User: What surface does this antibody Fv cover on its target, a plasmid stabilization system protein from Candidatus Jettenia?

Target: MAWTIAFKKDVFKFLDKQDAKVQERIKESLRTLLACLNKGTMPQSEIDIKRLKGKRKGFMRMRIGKIRLLFKIETSLQKVTIYAINGFVAQSRINI

Starting Fv: VH: QVQLQQSGPELVKPGASVKISCKASGYTFTSRYMSWVKQRPGEGPEWIGRIYPKDGDTSSTGKFKDKATLTADKSSNTAYIHLSSLTSEDSAVYFCAREFLLSPLKYWGQGTTLTVSS VL: DIQMTQSPASLSASVGEAVTITCRLSENVYIDLAWYQQKQGKSPQLLVYRAGILSEGVPSRFSGSGSGTQFSLKINSLQPEDFGTYYCQHSYKTPWTFGGGTKLEIK

Structure prediction before any mutation:
């Protein structure tokens, strides 16, 4: 089964309101991430990705110019979930 | 609410040109791609290309590169497709459709029937 | 261009039955696949996007699944208003392409 991407509902709604060029850049970066995961690798220089520590342990951050995505990789489910864009996330779910 | 209103049906002779319009309302016209889709009778839809109205940037399927020119008028919130050197193969319904989150075409115009006949 | 093969090309079923329509693609599109319903003389209507998300207002008897190169649309408990033609469409990279369609007729 191939890797999949999901968005938390509030992130999905926020992304839908963004300009089409912003959406396209995010889509391209996520496509690159999925291609690497399907090969069993992590992006090295292709995408600016960082593991987070402390209260955000288990999350990762991707940088796309001025855009920052907070996400989690669930290897057992082969699933990437996007939790926040530029810090925009439902307050009842997580802080970043 | 998003609405896409297309110009009326066209009957033209082979070799002529035609310009079909799509007037958008209910959203920020410049912030979304507008796509054009061709559908001949009894056939599936065929994506022609799209335009980003903010700067006029376009992309299209290579098949339509020399057939179709996409433009947009920001002041009137109207997108256009110009079809040139018409033949009977160009007879179809033409749709404008606005992109929705990460690509799908959720909002469609009503279609414009083009008939190329001698 | 990404080639898309939709099956079956046509299908008859009774009200209340379930049907499944499939779409196969020549290359991996991950989950960038949508499904449309088109009634005769009308524009297509978006049913499903990102393989499995229902568009707003679409009844829950519709469901989409799949990833990569193979996708399905299932319609549970068919209703009279479900007849028409169904198309899959990928939006992974330009140019976008549509499947050839599945004509659904109610017995």

Advisor: It covers a strand carrying T4, I5 and F7, and a mostly helical stretch from F12 to L34. All structures and binding outcomes here are computed predictions, not measurements. Binder residues are marked VH or VL and numbered sequentially along each chain; unmarked residues are the target's. Each trial modifies the reference, the best design so far.

User: With VH Y33→G and VL Y30→H, would the binder hold on more firmly?

Advisor: No, far less firmly in the prediction. VH Y33 lies against A20 and hydrogen-bonds to K21 and E24, while VL Y30 rests on L34. The variant has no reliable pose, though glycine presumably leaves a gap.

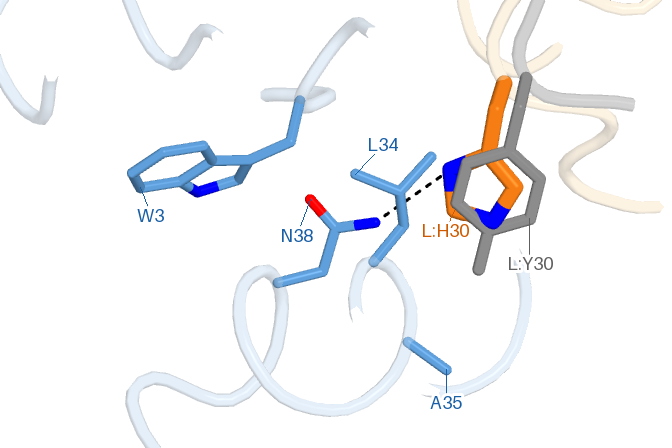
VL Y30→H near L34, with the old side chain gray, the new one orange and target residues blue. Each close-up shows one of several predicted models, with close polar atoms joined by dashes; only those that persist from model to model count as bonds in the text.

User: Do VH S31→N, R32→K and Y52→F reduce affinity?

Advisor: Yes, predicted affinity falls. VH N31 adds packing on D19, and VH K32 gains a salt bridge to D16 but drops the bond to Q18's backbone. VH F52 still packs, but lacks the hydroxyl that bonds to D19.

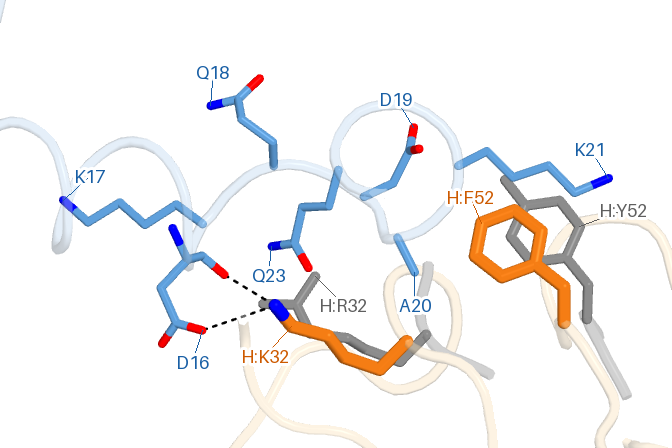
VH R32→K and Y52→F beside D16, Q18 and D19.

User: If we introduce VH Y52→L and VL D32→E, should we expect improvement?

Advisor: No, expect a decline. The longer VL E32 forms salt bridges with K27 and R31, but VH L52 trades D19 for packing on A20, a loss that may outweigh them.

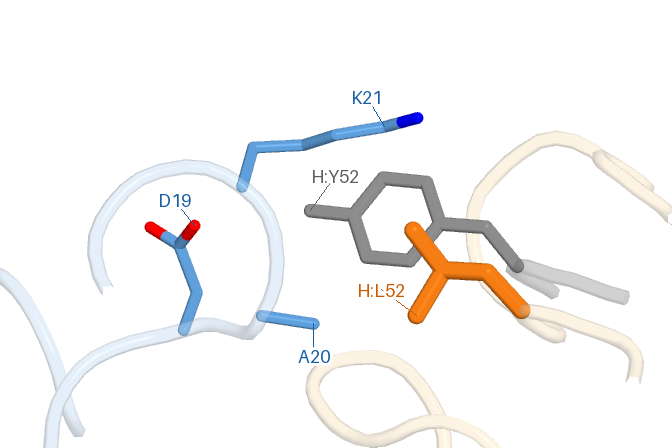
VH Y52→L beside D19, A20 and K21.

User: Imagine VH S31→L, Y52→F and F100→L. How would affinity compare?

Advisor: It is predicted to be lower than the reference's. VH L31 adds packing on D19, but VH F52 cannot hydrogen-bond there, and VH L100 loses the ring's steady contact with D16.

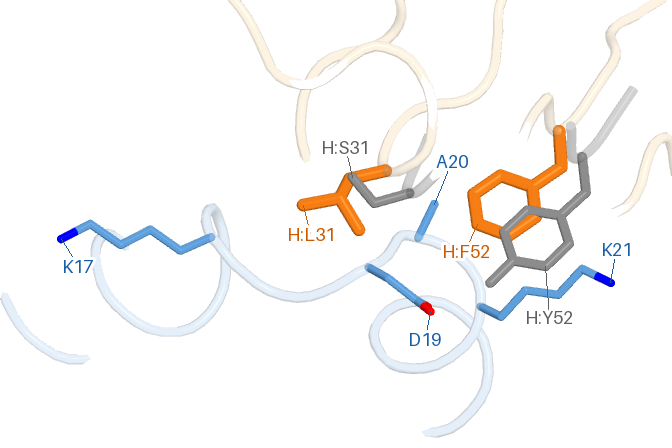
VH Y52→F and S31→L around D19, A20 and K21.

User: Do VH Y52→E and F100→P strengthen binding?

Advisor: No, predicted binding gets much weaker. No dependable pose emerges. Glutamate may be repelled by D19, and proline, replacing the ring on D16, may distort CDR-H3.

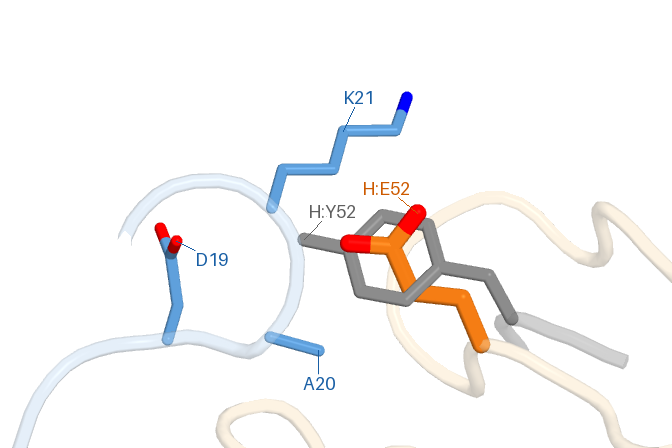
VH Y52→E near D19 and K21.

User: Would VH Y52→N and VL Y92→S give a firmer hold?

Advisor: No, the modelled hold is looser. VH N52 loses D19 and only grazes K21, which also loses its salt bridge to VH D57. VL S92 gives up the packing and backbone hydrogen bond with R31. New contacts elsewhere apparently cannot replace two rings.

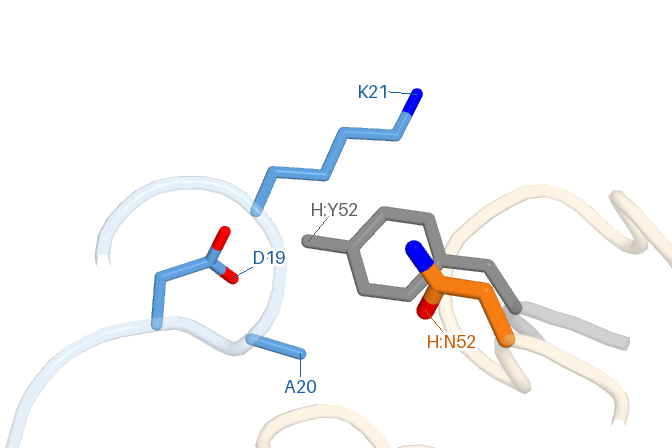
VH Y52→N near D19 and K21.

User: Do VL Y30→L and S91→R lower affinity?

Advisor: Yes, the prediction is lower. The original residues touch L34 and K27 respectively, but the variant's pose is too uncertain to compare. Arginine near K27 could bring charge repulsion.

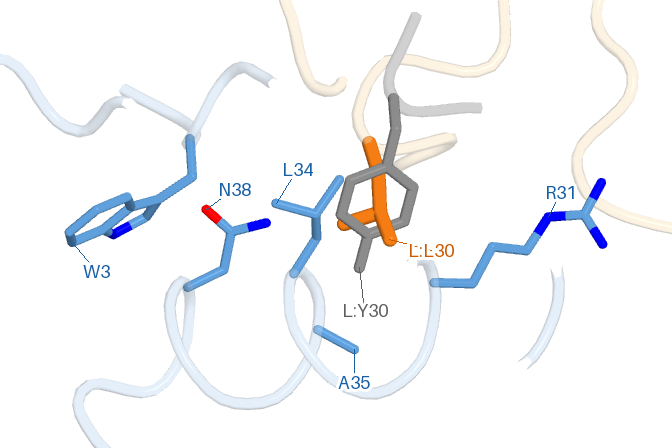
VL Y30→L near R31 and L34.

User: Should we expect a gain from VH Y33→F and L101→V?

Advisor: Yes, improvement is expected, and this becomes the reference. VH F33 keeps A20 and replaces hydrogen bonds to K21 and E24 with packing, suggesting the hydroxyl is dispensable. VH V101 still touches F12, L15 and D16, though its backbone bond to D16 goes. Either mutation could be responsible.

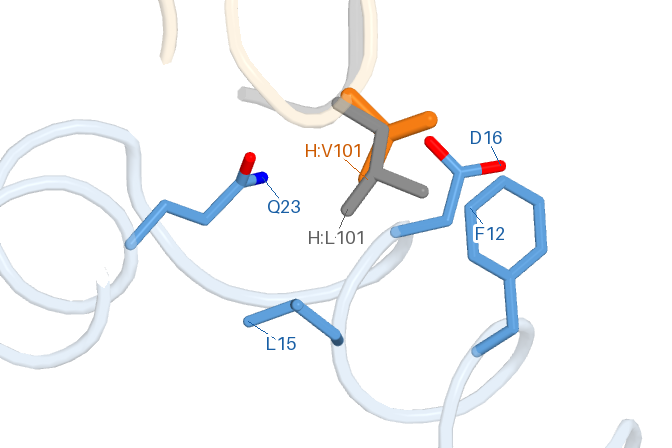
VH L101→V against F12, L15 and D16.

User: How would a version with VH Y52→W and VL Y30→S compare?

Advisor: Its predicted affinity is far lower. VH W52 keeps the packing, but D19 loses both that position's hydrogen bond and its salt bridge to VH K54. Little VL S30 only brushes W3 and L34.

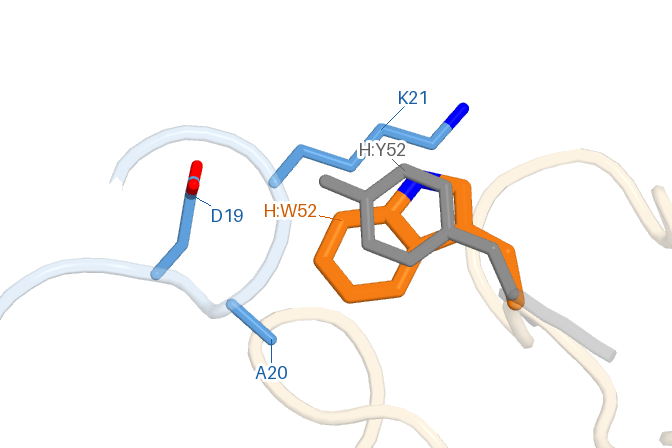
VH Y52→W beside D19, A20 and K21.

User: Is binding stronger with VH D57→E and VL Y30→H?

Advisor: No, computed binding weakens. VH E57 retains the salt bridge to K21 and VL H30 still lies on L34, so the contacts don't explain it.

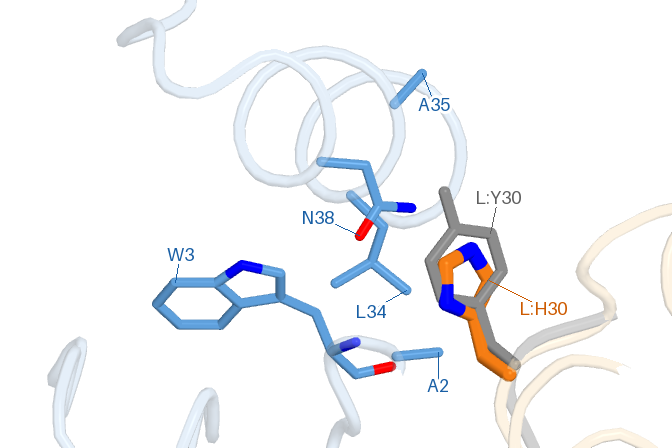
VL Y30→H near W3, L34 and N38.

User: Would VH L102→F with VL I31→Q and I53→N grip more firmly?

Advisor: Yes, more firmly in the prediction, so all three join the reference. VH F102 extends the packing on F7 and L15 to Q23 and K27, plausibly filling the space better. VL Q31 stays on T4 and I5, and its amide adds a hydrogen bond to I5's backbone. VL position 53 has no steady contact either way. Their separate shares are unknown.

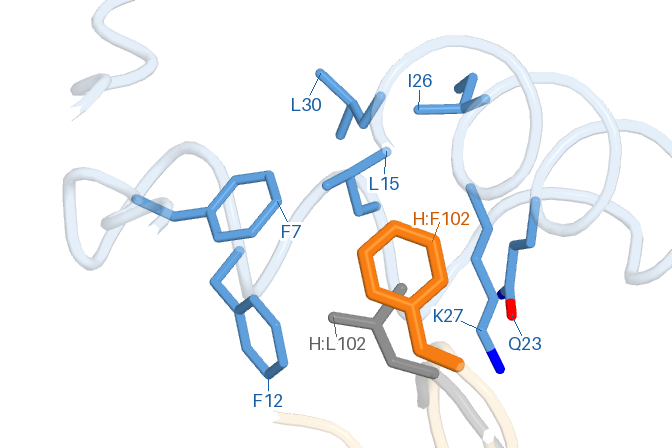
VH L102→F among F7, L15, Q23 and K27.

User: Do VL Y49→F and Y92→F cost affinity?

Advisor: No, they raise predicted affinity, and both carry forward. VL F49 still packs on F12, and VL F92 keeps its packing and backbone bond with R31. Elsewhere, salt bridges form from VH R98 to D16 and from VL D32 to R31, while some other contacts fade, so the benefit may be indirect.

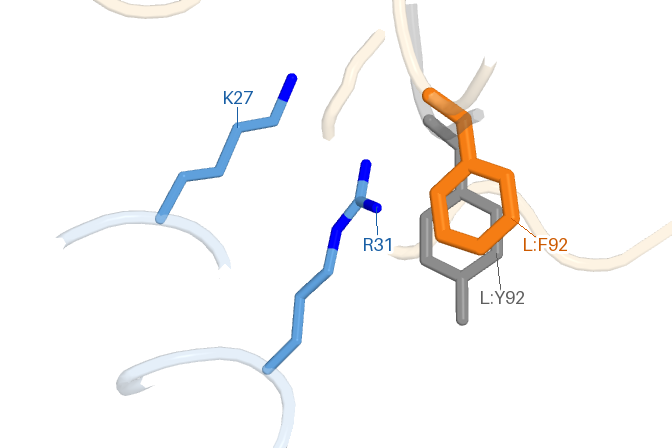
VL Y92→F beside K27 and R31.

User: Should VH Y52→L with VL F49→Y and S91→Y improve things?

Advisor: No, a decline is expected. VL Y49 keeps F12 and VL Y91 keeps the backbone bond to K27. VH L52 again abandons D19, a plausible cause.

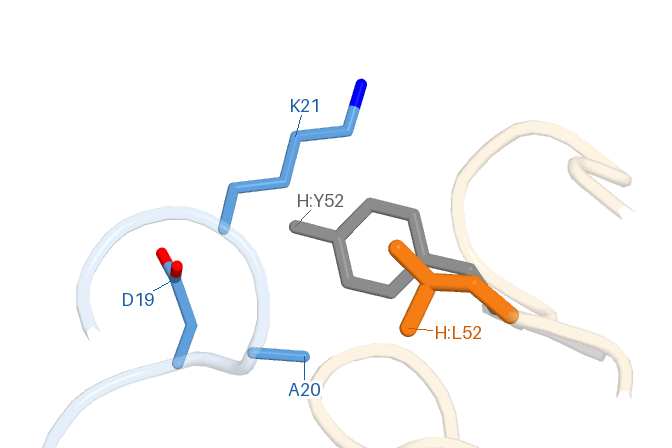
VH Y52→L near D19, A20 and K21.

User: Picture VH S31→K, R32→K and Y52→S. Where does affinity stand?

Advisor: Below the reference, by prediction. VH K31 keeps its backbone bond to A20, and VH K32 holds D16 and Q18 but loses K17. Neither VH K31 nor the short VH S52 retains contact with D19, which probably hurts.

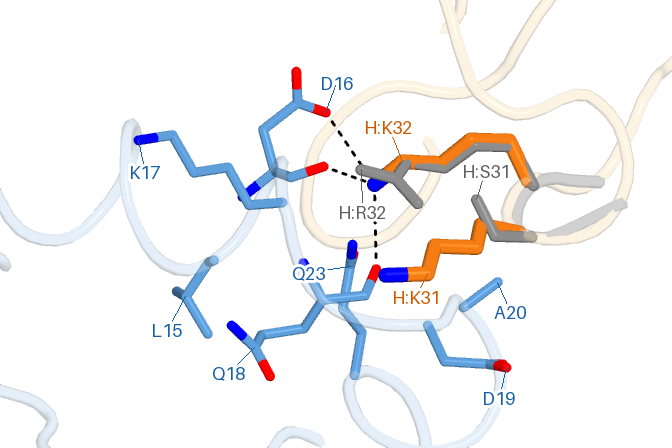
VH R32→K and S31→K near D16, Q18 and D19.

User: Do VH V101→L and VL F92→Y strengthen binding?

Advisor: No, predicted binding gets weaker. VH L101 adds Q23 and VL Y92 keeps R31, but salt bridges from VH R98 to D16 and VL D32 to K27 vanish. Both mutations restore starting residues, so at least one of those earlier changes seems to matter.

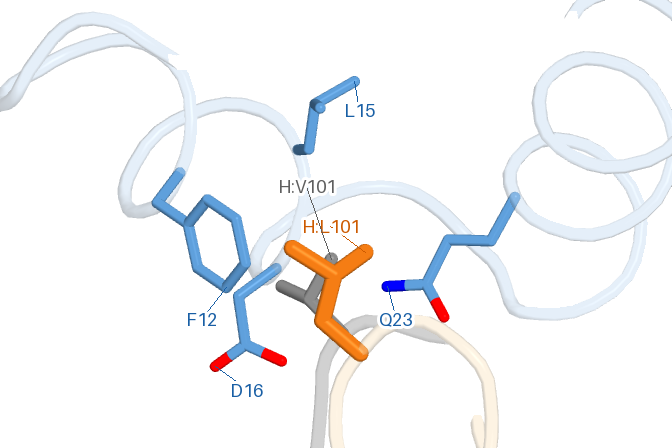
VH V101→L beside F12, L15, D16 and Q23.

User: Would VH R32→K and F100→W tighten the hold?

Advisor: No, the predicted hold is about as firm, so the reference stays. VH K32 keeps its bonds to the D16 and Q18 backbones but loses the D16 salt bridge. VH W100 still packs on D16 and adds a hydrogen bond, perhaps compensating.

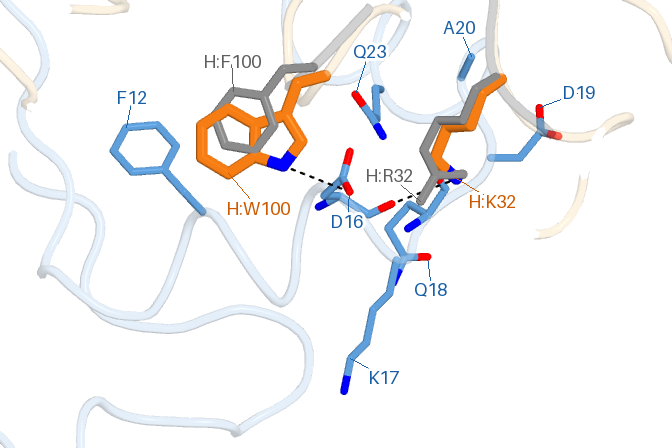
VH R32→K and F100→W around D16 and Q18.

User: Do VH T30→P and VL D32→N reduce affinity?

Advisor: No, predicted affinity is roughly unchanged, and neither is kept. VH P30 loses only a marginal touch on D19. Neutral VL N32 gives up salt bridges to K27 and R31, suggesting they add little or that new backbone bonds elsewhere offset them.

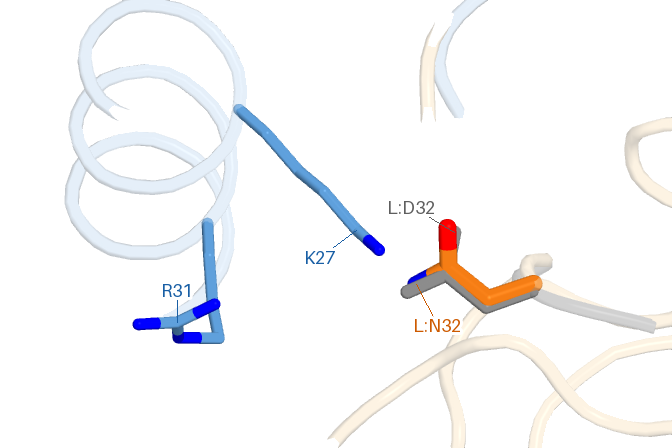
VL D32→N near K27 and R31.

User: Which design is best overall, and what does this target want?

Advisor: The best carries VH Y33→F, L101→V and L102→F with VL I31→Q, Y49→F, I53→N and Y92→F. It is predicted to bind far better than the start, with a confidently modelled interface.

Its sequence: VH: QVQLQQSGPELVKPGASVKISCKASGYTFTSRFMSWVKQRPGEGPEWIGRIYPKDGDTSSTGKFKDKATLTADKSSNTAYIHLSSLTSEDSAVYFCAREFVFSPLKYWGQGTTLTVSS VL: DIQMTQSPASLSASVGEAVTITCRLSENVYQDLAWYQQKQGKSPQLLVFRAGNLSEGVPSRFSGSGSGTQFSLKINSLQPEDFGTYYCQHSFKTPWTFGGGTKLEIK

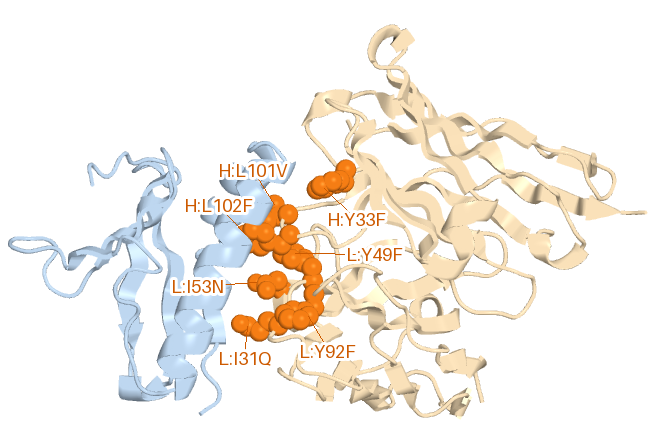
The final complex, with the target pale blue, the binder pale orange and changed side chains as orange spheres.

The predictions favor nonpolar side chains over the F7, F12 and L15 patch: VH V101, VH F102 and VL F49. They also favor phenylalanine at VH 33 and VL 92, against the long side chains of K21, E24 and R31, and glutamine at VL 31 to meet I5's backbone.

Around D19 and K21, they favor VH Y52, which offers both a ring and a hydroxyl, supported by VH K54 and D57. VH R50 pairs with E24. D16 suits a basic residue at VH 32 and an aromatic one at VH 100.

Avoid replacing VH Y52 or VL Y30, or stripping the rings from VH 33, VH 100 or VL 92. Every such variant has weaker predicted binding, although mutations always come in combination, so each position's role remains an inference.